The target is a restriction endonuclease type IV Mrr domain-containing protein.

Target sequence: MQEFKVERIIKEWFKKRGYIVEEEFLGPGGNKIDMRARKNQEQWIVEAKGDYDRNTAQYQVNFDTGIGQLVKSISTVNENISYAICIPFTRTEQHKRLSYRLILPKYSESIVFERLNINLILIRDDRSVEVVESKNVRKFLKNLKKSQKS

Starting minibinder: GIVDTANFNPEQRKERYEELERQLKEAGKDAARKKAVVANLLKLADDVAKSEHGLLVKVLEAIAEAQQ

A model of the two together, with the target as the first chain:
Amino acid sequence: MQEFKVERIIKEWFKKRGYIVEEEFLGPGGNKIDMRARKNQEQWIVEAKGDYDRNTAQYQVNFDTGIGQLVKSISTVNENISYAICIPFTRTEQHKRLSYRLILPKYSESIVFERLNINLILIRDDRSVEVVESKNVRKFLKNLKKSQKS
Amino acid sequence: GIVDTANFNPEQRKERYEELERQLKEAGKDAARKKAVVANLLKLADDVAKSEHGLLVKVLEAIAEAQQ
């Protein structure tokens, strides 16, 4: 799934849930915020990444770069802001090495998602949206790692 | 201010991380000093995300520790 489609799906998903969605571009060579969704006192900052059809190493770089971009948006301690990385999370049973499923377990031992309030937003093949809340990400990734053991 | 680490090599980035981790410990509960160190850790995270997953995780853990 290309990144622009991931972006469109998550934007519409937040809009349908009553959020005001803003897409910001900070100009040439500057930092950008892919998407901000706000409803009442809730705020989400979301980085979307698409599939990458070349190799597993590039999936790792794409995900890690997304995390880096999100972390730059952390402006103050104790803000009630939910961060999310949004990725296609289709079936991997056909070719496990060509999806985010192959690189996500490398974070399975880290508390970073929980501590920085970084959620995973998963886009399925049917375009349904699943949110793995930050407090549950480590458990989700550990279970994913176990299901992939040989 | 934030130190420009864009042209650091992998060894220089690791040394920068170690210096920032030390500064974070020295800051203790000093909110202003912690904020300054965290700003530099955020910059370093962006730089290492492109090629150094292992160091990225350490930098993110340091940032997370600062949130305690």

Every structure and every verdict on binding that follows came from computation, and none from experiment.

## Design 1: E61->D

We began with E61->D in the binder's third helix, and predicted binding was far better than for the starting design. The glutamate had only grazed the target's S110 and V112. The aspartate hydrogen-bonded to S110 and to the backbone of I111 and V112, and rested against S110 and I111.

Notice that the charge stayed the same. A side chain shorter by one carbon probably put the carboxylate where this turn into a target helix could donate hydrogen bonds to it. Elsewhere, the binder's E65 and Q67 gained contact with the target's I111 and L116, respectively, while its A49 eased off the target's D64. This design became the current lead.

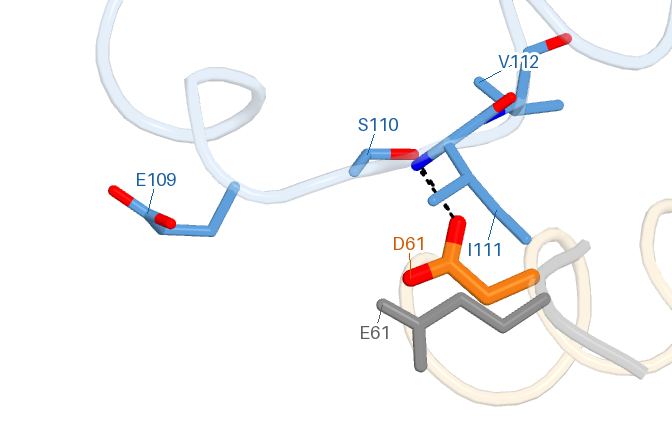
E61->D beside the target's E109, S110, I111 and V112, with the old side chain gray, the new one orange and target residues blue. Throughout, dashed lines are the polar contacts of just the one model drawn; the discussion ignores those that don't recur across predictions.

## Design 2: D46->Y

When the binder took on D46->Y, its predicted engagement with the target was impaired relative to the current lead. In the second helix, D46 had formed a salt bridge with the target's K72. Tyrosine had no charge to offer and made no lasting contact, so we had apparently given up an ion pair for nothing. The aspartate stayed.

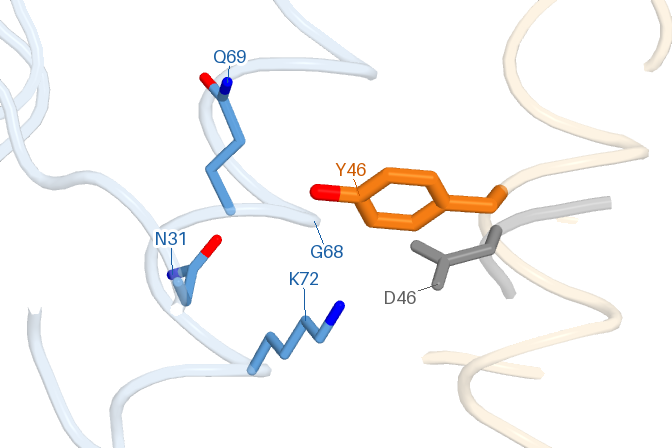
D46->Y with the target's N31, G68, Q69 and K72.

## Design 3: H53->R

The H53->R variant was predicted to bind far less avidly than the current lead. From the third helix, H53 had hydrogen-bonded to the target's Q60 and D64 and nestled against them, K106 and Y107. With arginine, the binder could not be placed reliably. You might have expected arginine to suit an aspartate, but this site probably needed the compact ring, which can both donate and accept hydrogen bonds. We kept histidine.

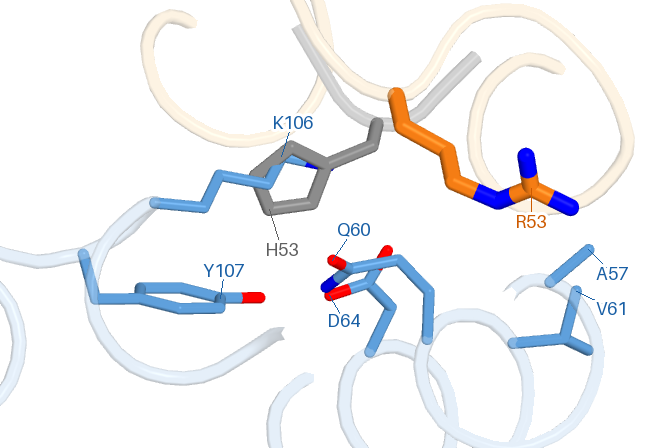
H53->R among the target's A57, Q60, V61, D64, K106 and Y107.

## Design 4: I63->S

In the I63->S variant, the modelled association was far weaker than in the current lead. I63, also on the third helix, had leaned on the target's V71, and with serine no dependable arrangement of the complex emerged. A small polar side chain presumably left that greasy surface poorly covered, and it may have unsettled the binder's helix too. The edit was dropped.

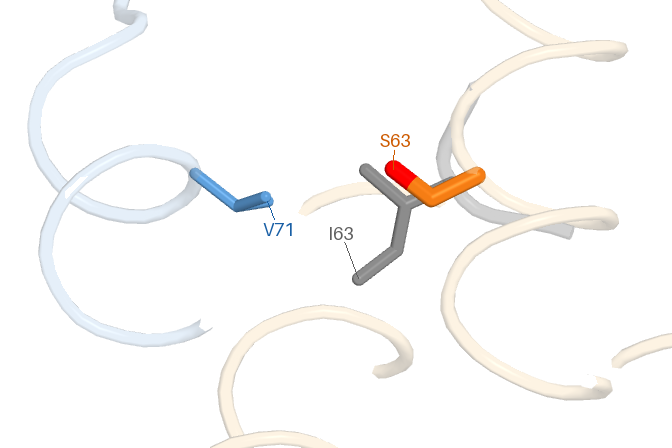
I63->S next to the target's V71.

## Design 5: H53->I

With H53->I introduced, predicted affinity fell far below that of the current lead, and the binder's position became uncertain. Isoleucine offered nonpolar bulk, but it could not reproduce histidine's hydrogen bonds to the target's Q60 and D64. Shape and polarity may both have mattered here. Histidine remained.

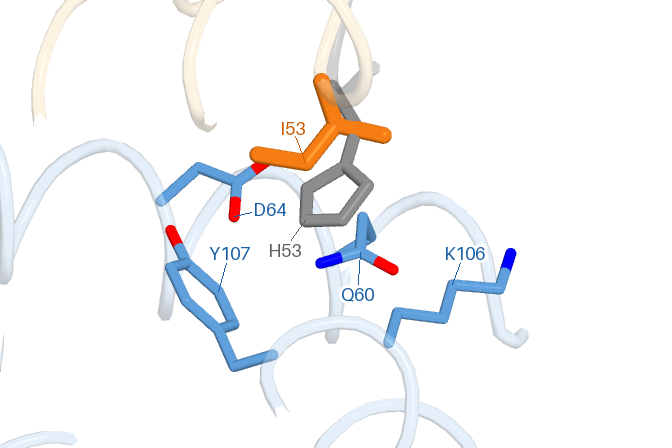
H53->I, laid onto the earlier design's pose, with the target's Q60, D64, K106 and Y107.

## Design 6: E65->W

Next came E65->W, and the binder's computed hold was looser than the current lead's. Near the end of the third helix, E65 had lain against the target's I111. Tryptophan, for all its size, merely brushed I111 and R115. The ring apparently found nowhere to settle, and the edit removed a negative charge near that arginine. We did not carry it forward.

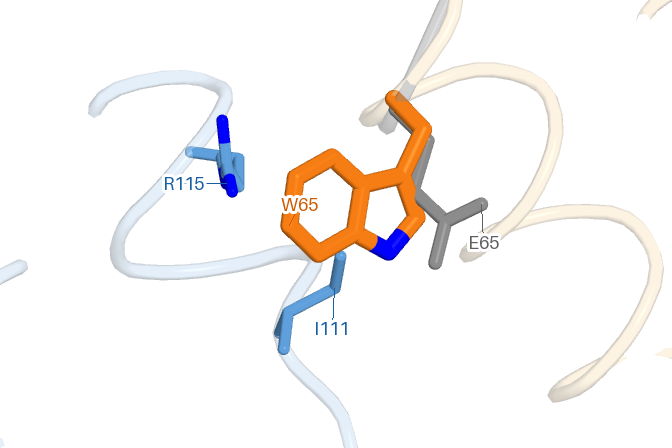
E65->W beside the target's I111 and R115.

## Design 7: I63->V

For I63->V, the prediction came out about level with the current lead. Valine touched the target's V71 just as isoleucine had. Elsewhere, the binder's K50 picked up the target's V61, while its L60 lost the target's V112. A slightly smaller hydrophobic side chain seemed sufficient, but with no clear gain, I63 stayed.

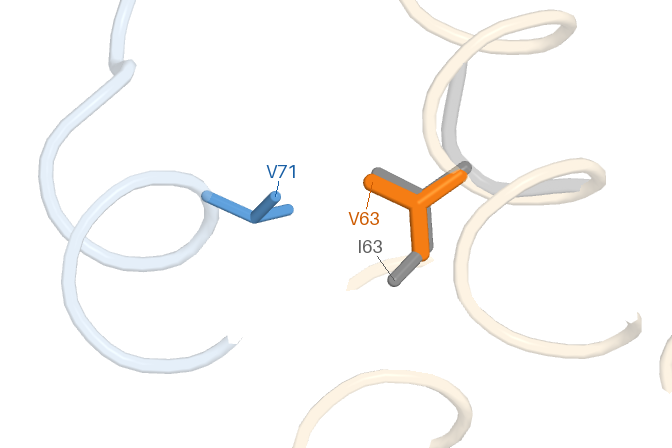
I63->V next to the target's V71.

## Design 8: I63->F

With I63->F, predicted engagement was preserved at roughly the current lead's level. Phenylalanine kept the contact with the target's V71 and also reached L116. However, the binder's L42 lost touch with the target's K72, and its D61 lost the hydrogen bond to the target's V112 backbone. Those changes may have offset each other. The site evidently had room for a ring, but the lead did not change.

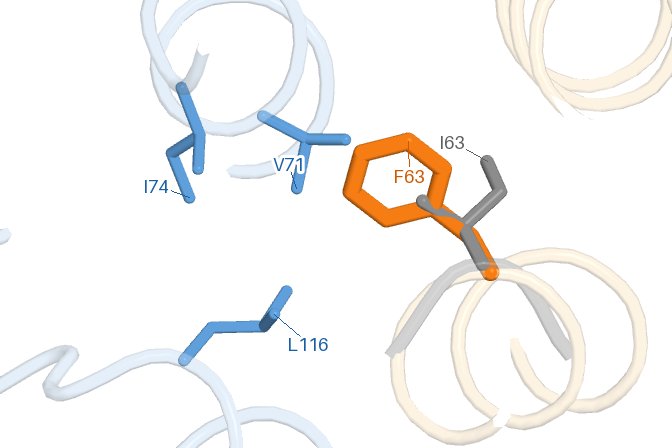
I63->F with the target's V71, I74 and L116.

## Design 9: F8->Y

The F8->Y variant was expected to bind about as well as the current lead. This binder position lay in a loop, and neither ring made sustained contact with the target, so the added hydroxyl had no partner there. The hydrogen bond from the binder's D61 to the target's V112 backbone disappeared again, without evident cost. We retained phenylalanine.

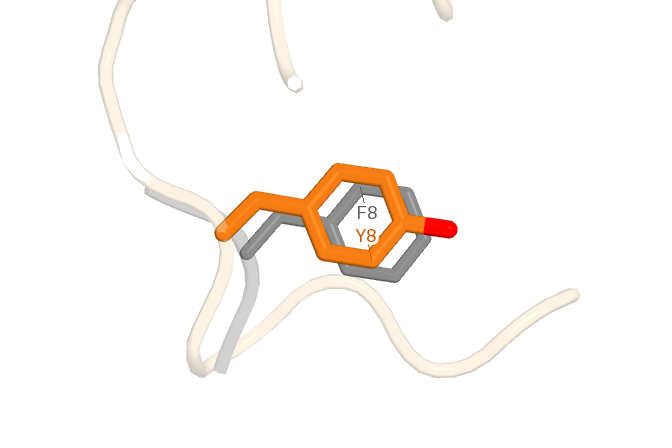
F8->Y, with no target residue close enough to be drawn.

## Design 10: D61->S

In the D61->S variant, the computed interaction was far weaker than in the current lead, and the complex could not be modelled with confidence. Aspartate had engaged the target's S110 and the backbone of I111 and V112. Serine can hydrogen-bond too, but it is shorter and uncharged. Together with the original glutamate, this suggested that the site wanted a carboxylate at a particular reach. D61 stayed.

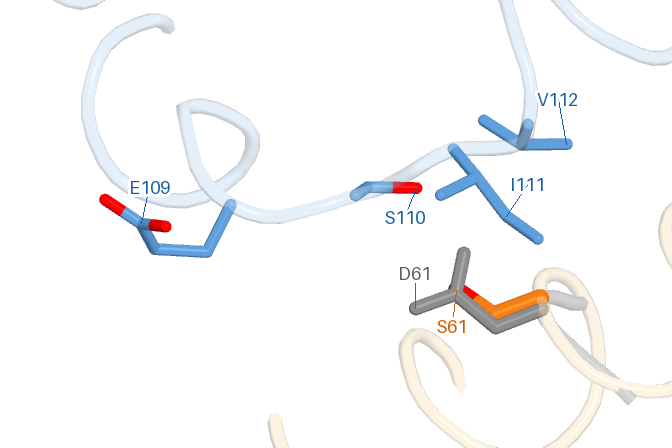
D61->S, laid onto the earlier design's pose, with the target's E109, S110, I111 and V112.

## Design 11: H53->L

With H53->L in place, predicted affinity dropped far below the current lead's. Once more, the binder had no trustworthy placement. Leucine is close to histidine in size, but has no polar atoms in its side chain for the target's Q60 and D64. Arginine, isoleucine and leucine now all pointed to a need for histidine's combination of shape and hydrogen bonding, so we kept it.

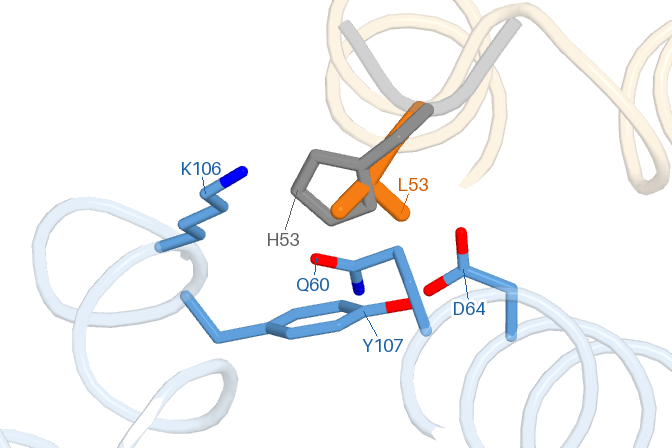
H53->L, laid onto the earlier design's pose, with the target's Q60, D64, K106 and Y107.

## Design 12: A49->Q

The edit A49->Q made the modelled hold tighter than the current lead's. At the end of the binder's second helix, alanine had only skimmed the target's V61, D64 and T65. Glutamine settled against T65, and the binder's neighbouring K50 came to rest on V61 and T65, although its D61 gave up the hydrogen bond to the target's V112 backbone. A longer polar side chain plausibly suited this partly polar surface better. This became the current lead, carrying E61->D and A49->Q.

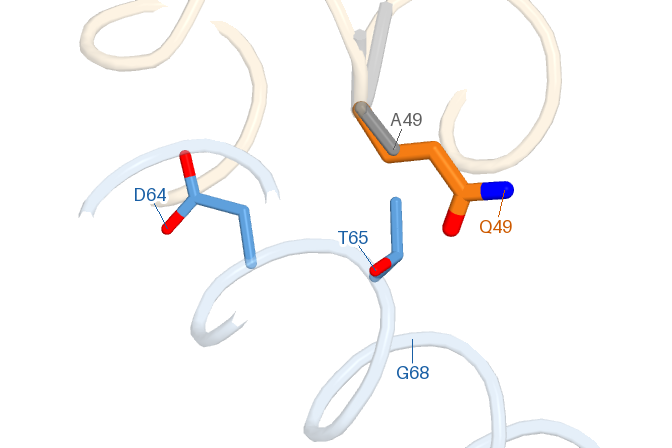
A49->Q beside the target's D64, T65 and G68.

## Design 13: I63->K

For I63->K, predicted binding was far worse than for the current lead. Lysine still touched the target's V71 and added hydrogen bonds to the backbone of V71 and I74. The binder's Q67 also bonded to the target's backbone, at I74 and S75. Meanwhile, the binder's Q49 and K50 came away from the target's T65, and its L60 from the target's V112.

So new hydrogen bonds were no guarantee of improvement. Putting a charge at a hydrophobic site probably cost more than they returned, and we discarded the edit.

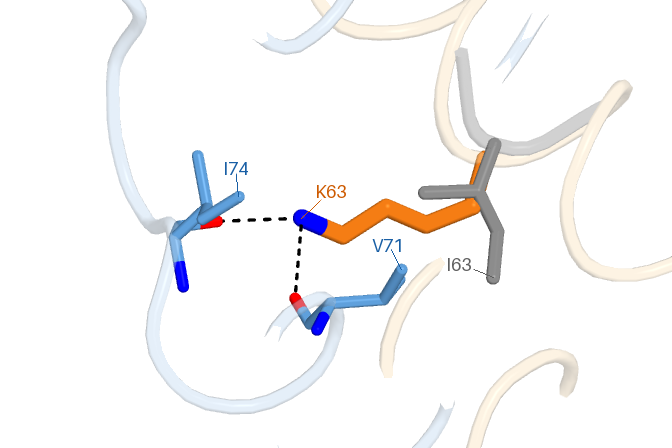
I63->K with the target's V71 and I74.

## Design 14: A64->M + E65->Q

When the binder took on A64->M + E65->Q, its predicted engagement was severely impaired relative to the current lead, with no reliable model of the complex. The binder's A64 had sat against the target's I111, R115 and L116, and its E65 against I111. Methionine may have crowded that spot, or the lost charge may have mattered. Because the edits came together, we could not assign the blame, and neither was kept.

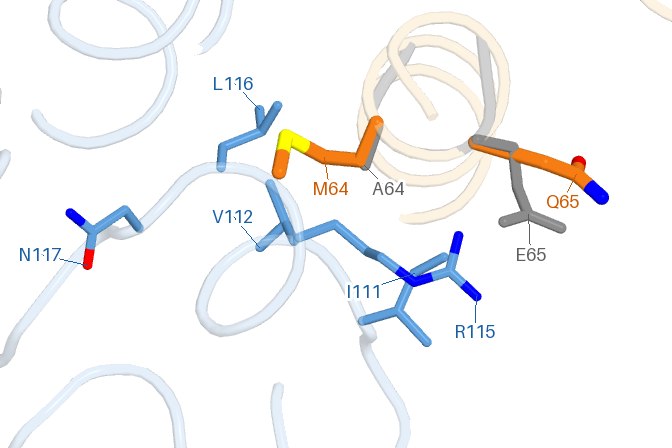
A64->M + E65->Q, laid onto the earlier design's pose, with the target's I111, V112, R115, L116 and N117.

## Design 15: D46->W

The D46->W variant was predicted to bind less avidly than the current lead. The salt bridge to the target's K72 vanished, and tryptophan found no persistent contact in its place. This echoed the tyrosine result: an aromatic ring seemed a poor substitute for a negative charge opposite that lysine. D46 remained.

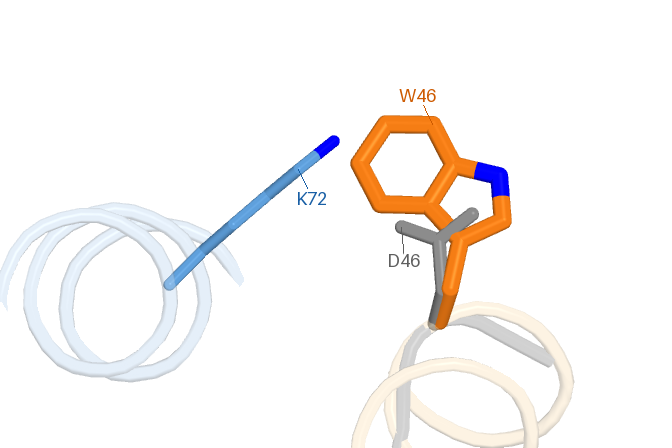
D46->W next to the target's K72.

## Design 16: Q49->R + E65->W

In the Q49->R + E65->W variant, the modelled association was far weaker than in the current lead. Arginine hydrogen-bonded to the target's T65, where glutamine had rested, but the binder's K50 lost both V61 and T65 of the target. Tryptophan made only glancing contact with the target's I111, against which glutamate had lain.

E65->W alone had already hurt an earlier lead. The larger drop here hinted that arginine added to the cost, though it was never tried alone. Neither edit went forward.

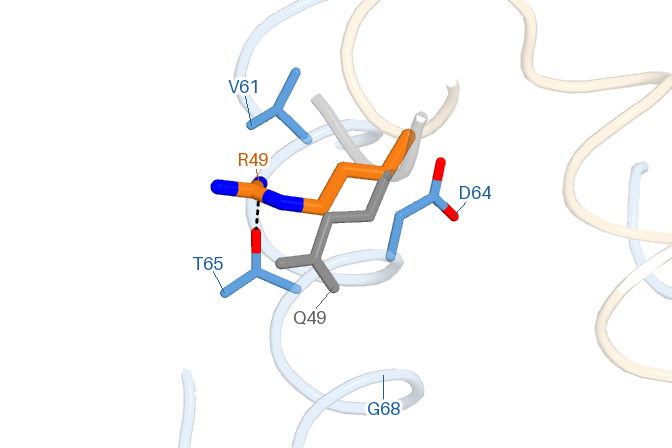
Q49->R with the target's V61, D64, T65 and G68.

## Design 17: L56->F + Q67->L

With L56->F + Q67->L introduced, predicted affinity rose above that of the current lead. Both third-helix positions kept their partners, the target's D64 for position 56 and its L116 for position 67. The binder's Q68 gained a hydrogen bond to the target's R115 backbone, while its H53 stopped pressing against D64 but still hydrogen-bonded to it.

Leucine was a natural match for the hydrophobic L116, and phenylalanine offered a broader face, but we could not credit either separately. Both edits joined the current lead.

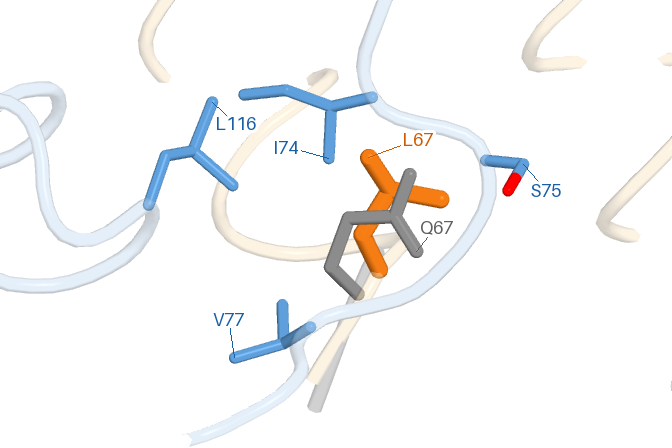
Q67->L with the target's I74, S75, V77 and L116.

## Design 18: Q49->E

The edit Q49->E left the computed hold neither clearly tighter nor looser than the current lead's. Glutamine had rested on the target's T65, whereas glutamate only grazed D64, T65 and G68. The binder's L42, D46 and K50 also lost close contact with the target's V71, K72 and T65, respectively. The contacts did not explain the level result, and they cautioned against crediting glutamine's earlier gain to T65 alone. We kept Q49.

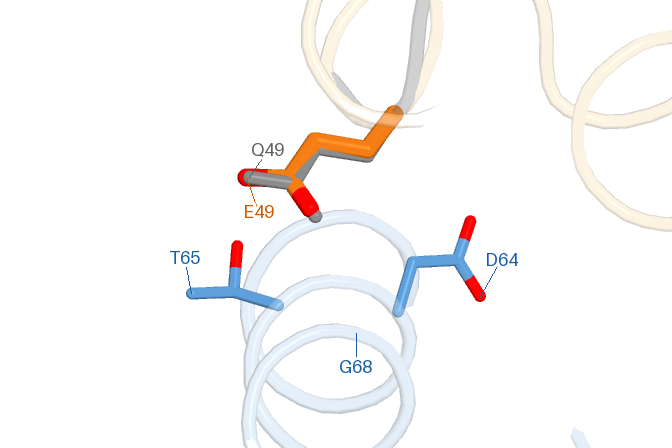
Q49->E beside the target's D64, T65 and G68.

## What the target wanted

The best design overall was design 17, carrying E61->D + A49->Q + L56->F + Q67->L. It was predicted to bind far better than the start, with a confidently modelled interface.

Final minibinder: GIVDTANFNPEQRKERYEELERQLKEAGKDAARKKAVVANLLKLADDVQKSEHGLFVKVLDAIAEALQ

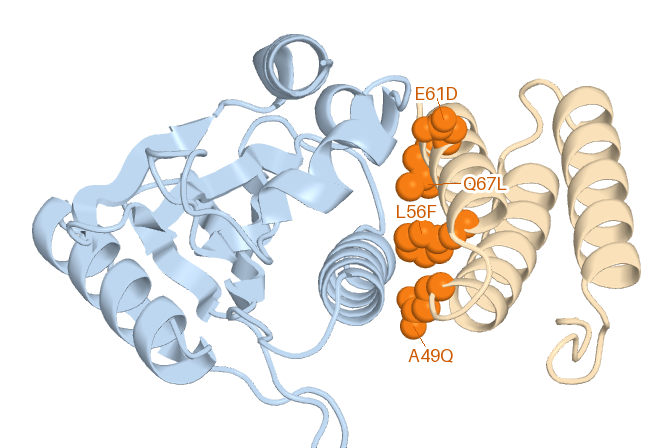
The whole final complex, with the target pale blue, the binder pale orange and the side chains that differ from the start as orange spheres.

So what should you take away? The predictions favored precisely fitted polar anchors on the binder's third helix: histidine at 53 for the target's Q60 and D64, and aspartate at 61 for its S110 and the adjoining backbone.

Around those anchors, they favored hydrophobic cover. Binder position 63 accepted isoleucine, valine or phenylalanine against the target's V71. The binder's L42, V57, L60 and A64 covered a surface including the target's I67, V71, Y107, I111, V112 and L116, though none was varied alone. The binder's F56 and L67 were favored as a pair.

At the edges, the predictions favored acidic binder residues opposite basic target ones: D46 with K72, and E65 with R115, both salt bridges in the final model. Binder position 49 did better with glutamine than alanine, and glutamate served about as well as glutamine.

Finally, they argued against replacing the binder's H53, using glutamate or serine at 61, or putting serine or lysine at 63. They also disfavored large aromatics at 46, tryptophan at 65, and the combinations A64->M + E65->Q and Q49->R + E65->W.